The target is a recombinase family protein from Clostridium gasigenes.

Target sequence: MIGIYVKANDLVSENEQANFCEKGLKSDEKSKTTIYSDIGNCRIELKNLIENVKAGKIKKVICSELSRFSRRNNEIIELLDIFNENNVRLVINNEDIDYSIMKRVILDINEIKTT

Starting minibinder sequence: QRRWERYLEIFVAAFRRIFRRIAPSLSPRLRRRFDRRMDKGERAFRALLEDQADDFEDDEDDILAFIREIIVDVVLDVKRDEDDDDDDDL

All structures and effects on binding described here are computed predictions, not laboratory measurements.

The first trial makes Glu69Leu in the binder's third helix. The glutamate touches target Leu66 and Ser67, hydrogen-bonds to the latter's backbone and lies near the like-charged target Glu65. Glu69Leu — predicted call: no difference. Leucine touches only Glu65, so relief of repulsion may offset the lost contacts. Only improvements are carried forward, so the starting design stays.

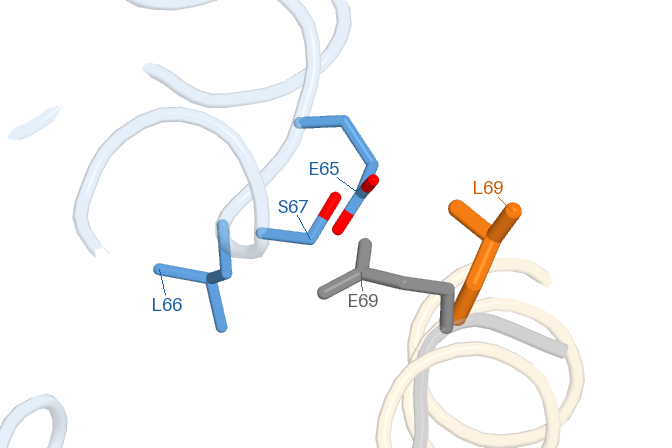
Glu69Leu beside target Glu65, Leu66 and Ser67, with the old side chain gray, the new one orange and target residues blue. In every panel, a dashed line is a polar contact in that particular model; the description keeps to bonds found in a majority of the models.

Asp87Ala changes a residue near the binder's C-terminus that has no stable target contact. This substitution is expected to leave the complex unchanged. Alanine finds no partner either, which probably explains the indifference.

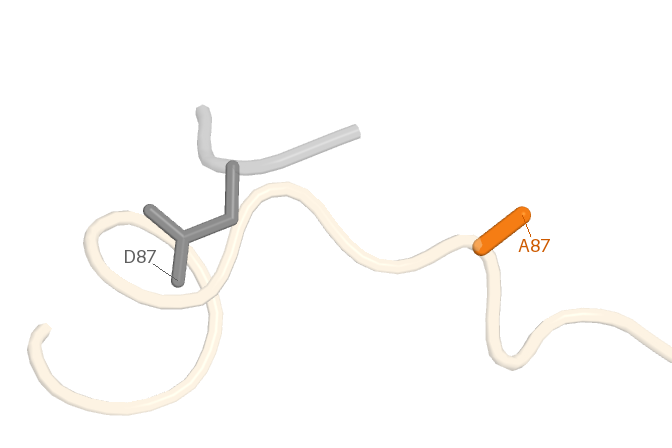
Asp87Ala, with the old binder overlaid on the new pose and no target residue near enough to draw.

Arg17Lys, in the first helix, replaces an arginine that forms salt bridges with target Asp108 and Glu111 and leans on target Ile112. Our model estimates that it diminishes binding. Lysine keeps those partners, but binder Ile10 leaves target Lys113, and binder Ile71 leaves target Val105. Arginine's longer reach may seat the binder better.

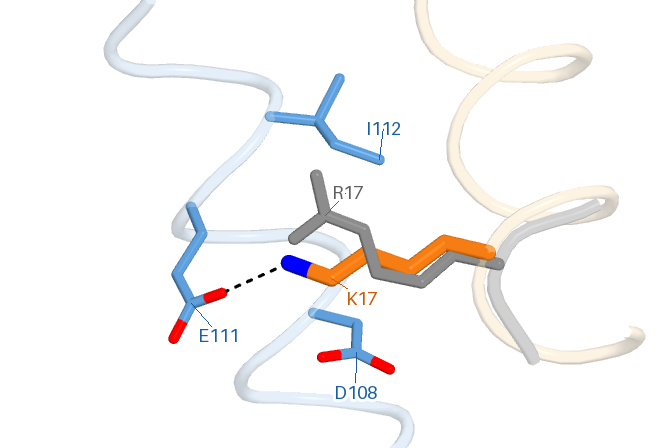
Arg17Lys with target Asp108, Glu111 and Ile112.

Arg80Phe, late in the third helix, replaces a residue that pairs with target Glu95 and hydrogen-bonds to the backbone of target Asn93. The variant is predicted to lose affinity. The ring lies along target Glu95 through Asp98, a largely acidic stretch that likely suits a positive side chain better.

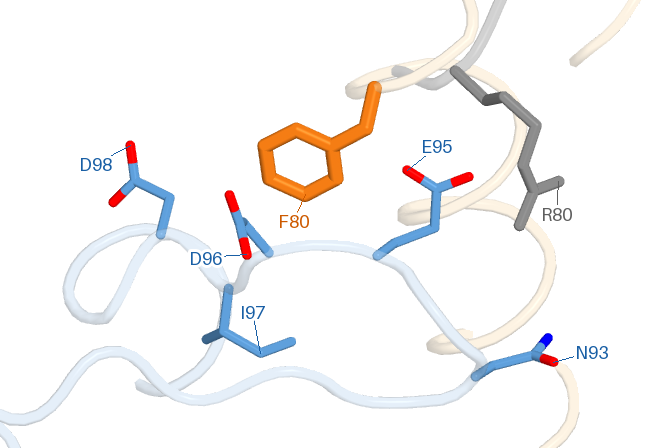
Arg80Phe with target Asn93 and Glu95 through Asp98.

Leu76Ile reshapes a third-helix residue resting against target Ile92, Glu95 and Ile97. Leu76Ile — predicted call: better. Isoleucine keeps these neighbors and adds target Asn93, while binder Ile67 and Lys79 reach target Ile109 and Glu95, respectively. Branching nearer the backbone may fit this surface more closely. This becomes the best design so far.

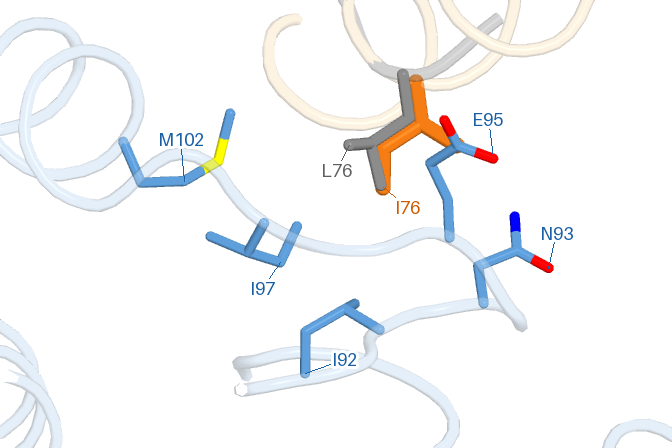
Leu76Ile with target Ile92, Asn93, Glu95 and Ile97.

Arg17Lys/Glu60Leu/Glu69Ala alters Arg17 again, along with Glu60, which pairs with target Lys113, and Glu69, which bonds to target Ser67. The combination is expected to weaken the complex greatly. Lys17 retains its salt bridges, but Leu60 and Ala69 make no lasting contact, and binder Arg6 loses backbone bonds to target Ile112 and Lys113. The polar losses may add up, though no single substitution can be blamed.

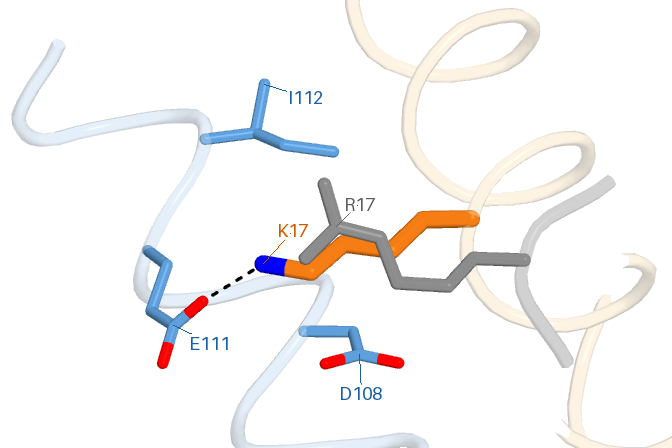
Arg17Lys, one of this trial's substitutions, with target Asp108, Glu111 and Ile112.

Arg6Asp/Ile10Asp/Arg21Tyr changes the first helix. Arg6 bonds to the backbone of target Ile112, Lys113 and Thr115, Ile10 touches target Ile112 and Lys113, and Arg21 pairs with target Asp108 beside target Arg104. Our model estimates sharply diminished binding. Asp6 disengages, Asp10 keeps only Ile112, and Tyr21 rests on Arg104 without the salt bridge. Aspartate cannot donate arginine's hydrogen bonds or match isoleucine's hydrophobic surface, which plausibly contributes to the joint result.

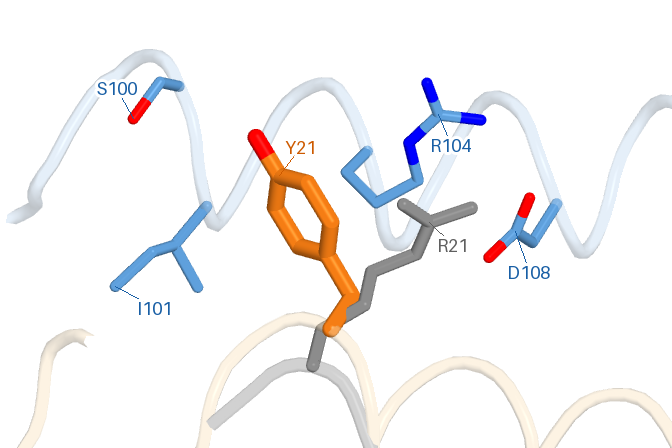
Arg21Tyr with target Ser100, Ile101, Arg104 and Asp108.

Ile67Phe changes a third-helix residue that sits against target Ile109. The variant is predicted to lose much of its affinity. The binder can no longer be placed reliably, so new contacts offer no explanation. The ring may simply be too bulky.

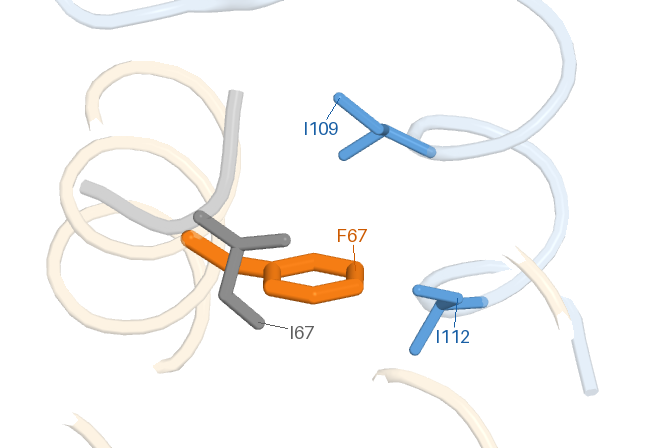
Ile67Phe with target Ile109 and Ile112.

Ile18Leu alters a first-helix contact with target Arg104 and Val105. Ile18Leu — predicted call: no difference. Leucine touches only Val105, and binder Ala14 slips off target Ile109. Hydrophobic cover for the valine may be all this position needs.

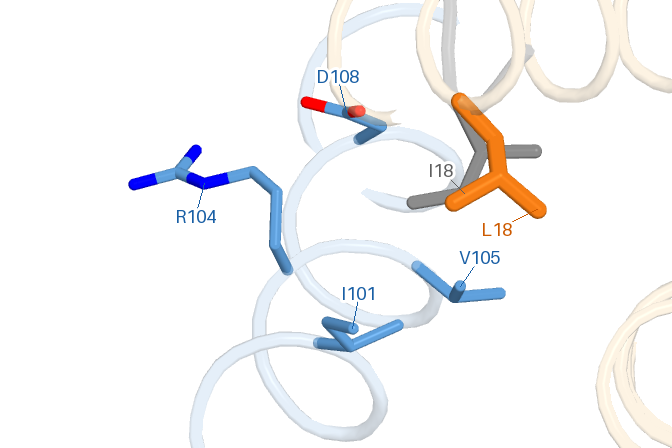
Ile18Leu with target Ile101, Arg104, Val105 and Asp108.

Ile67Thr returns to the isoleucine facing target Ile109. It is expected to weaken the complex severely. Threonine makes no steady contact, and although binder Arg68 and Ile71 now meet Ile109, binder Arg6 and Ile10 lose their hold on target Lys113. Taken with phenylalanine, this suggests that the position needs a medium-sized hydrophobic side chain.

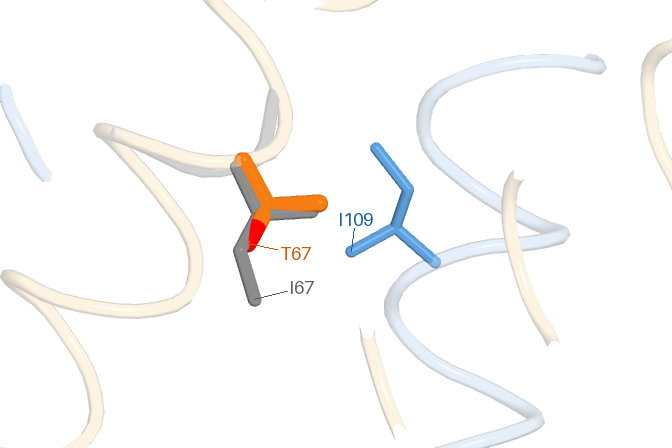
Ile67Thr with target Ile109.

Ile71Thr, one helical turn along, replaces the isoleucine touching target Val105. Our model estimates a large drop in binding. No trustworthy arrangement of the complex emerges, so the reason is uncertain, but burying a hydroxyl against valine could be costly.

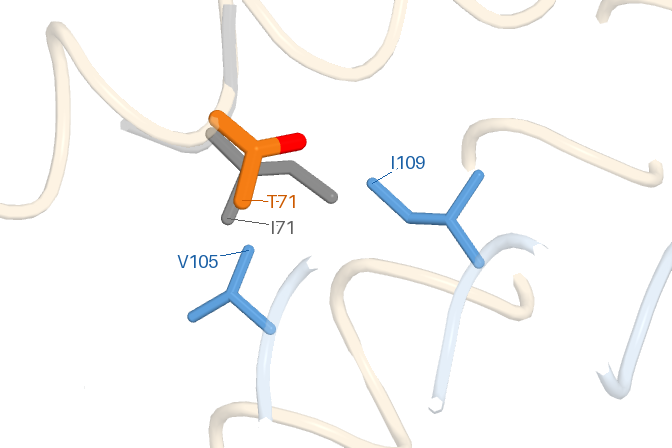
Ile71Thr with target Val105 and Ile109.

Val75Ile lengthens a third-helix residue in contact with target Met102. The variant is predicted to gain affinity. Isoleucine also reaches target Ile101, and the added hydrophobic contact apparently outweighs a lost salt bridge between binder Glu60 and target Lys113. It joins Leu76Ile in the best design so far.

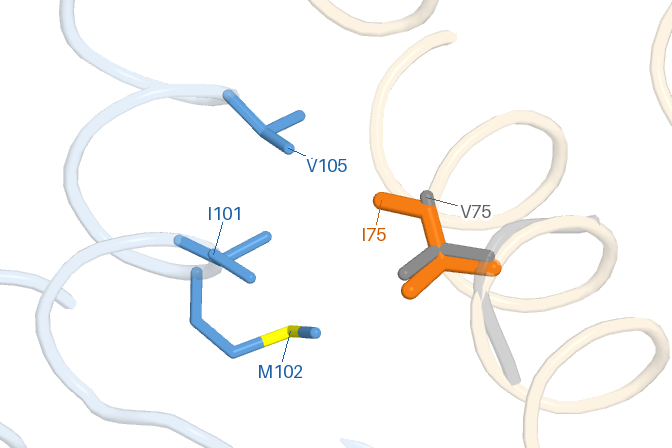
Val75Ile with target Ile101, Met102 and Val105.

Val72Tyr changes another third-helix neighbor of target Met102. Val72Tyr — predicted call: worse. Tyrosine adds target Ile97 and Ile101 and bonds to the backbone of target Asp98. However, binder Ala65 and Arg68 lose contacts with the target loop at Arg71 and Ser70, suggesting that the large ring shifts the helix.

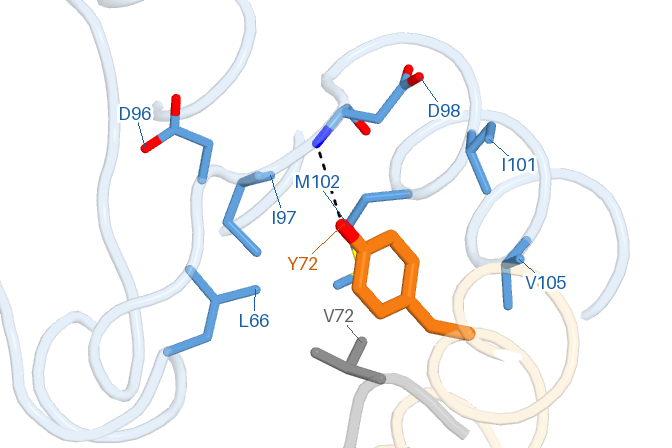
Val72Tyr with target Ile97, Asp98, Ile101 and Met102.

Glu9Arg/Ile10Val/Arg68Met involves both contacting helices. Glu9 has no regular partner, Ile10 touches target Ile109, Ile112 and Lys113, and Arg68 bonds to target Ser67, Ser70 and Asn73 while touching target Ile106. The set is expected to weaken the complex greatly. Arg9 stays unengaged, Val10 keeps only Ile112, and Met68 lies against target Leu66, Ser67 and Ile109. Reduced packing and lost hydrogen bonds may both contribute.

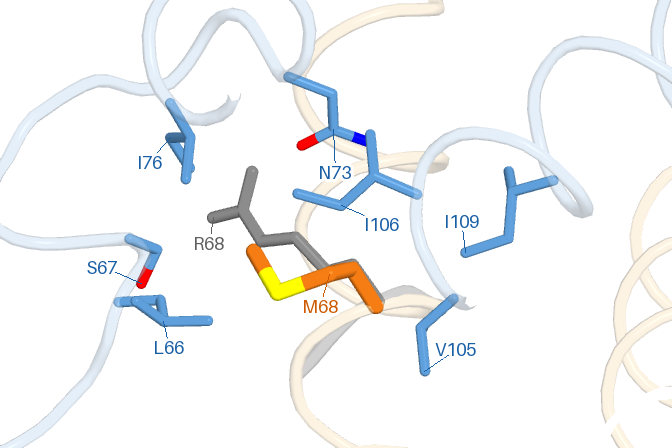
Arg68Met with target Leu66, Ser67, Asn73, Ile106 and Ile109.

Ala14Thr/Ala65Asn/Arg68Met changes the same arginine and the alanines that touch target Ile109 and Arg71, respectively. Our model estimates that it boosts binding. Thr14 meets target Asp108 and Ile109, Met68 contacts target Leu66 and Ile106, and Asn65 hydrogen-bonds to target Asn73 and the target's Ser70 backbone. Binder Asp59 and Glu60 gain salt bridges with target Arg71 and Lys113. Asparagine may take over arginine's polar role, though no substitution's share is isolated. All three are carried forward.

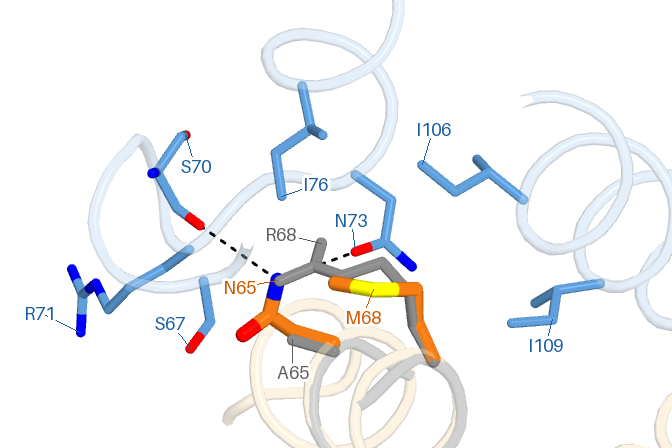
Arg68Met and Ala65Asn with target Ser70, Arg71, Asn73 and Ile106.

Val72Tyr is now tried on this background, where the valine touches target Leu66 and Met102. The variant is predicted to lose a great deal of affinity. Tyrosine makes the same contacts as before, while binder Glu60 and Asp61 lose salt bridges with target Lys113 and Arg72. Again, local gains seem to disturb the start of the third helix.

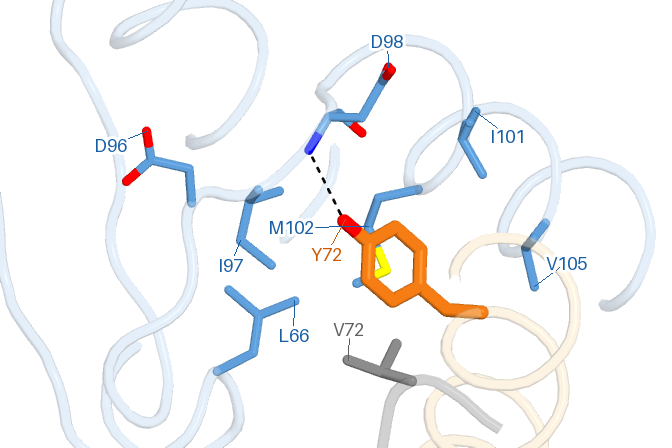
Val72Tyr with target Leu66, Ile97, Asp98, Ile101 and Met102.

The best design overall carries Ala14Thr/Ala65Asn/Arg68Met/Val75Ile/Leu76Ile. It is predicted to bind far better than the starting design, with a confidently modelled interface.

Final sequence: QRRWERYLEIFVATFRRIFRRIAPSLSPRLRRRFDRRMDKGERAFRALLEDQADDFEDDEDDILNFIMEIIVDVIIDVKRDEDDDDDDDL

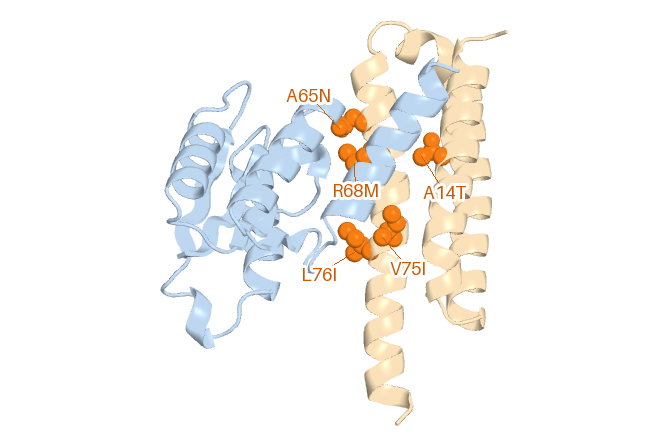
The final complex, with the target pale blue, the binder pale orange and side chains that differ from the start as orange spheres.

The predictions favor medium-sized hydrophobic side chains along the target helix from Ile101 to Ile112. The binder supplies isoleucine at 10, 67, 71 and 75, valine at 72, and isoleucine or leucine at 18, while its Ile76 fits against target Ile92 and the adjoining loop. Binder Thr14, Asn65 and Met68 are favored as a set that preserves hydrogen bonds to target Ser70 and Asn73.

Around this core, the predictions favor binder arginines at 17 and 80, facing target acids, and probably at 6, facing the target's C-terminal backbone. Acidic binder residues 59 to 62 complement target Arg71, Arg72 and Lys113. The predictions argue against aromatic rings at binder positions 67, 72 and 80, threonine at 67 or 71, and lysine at 17, even where the new side chain keeps or adds local contacts.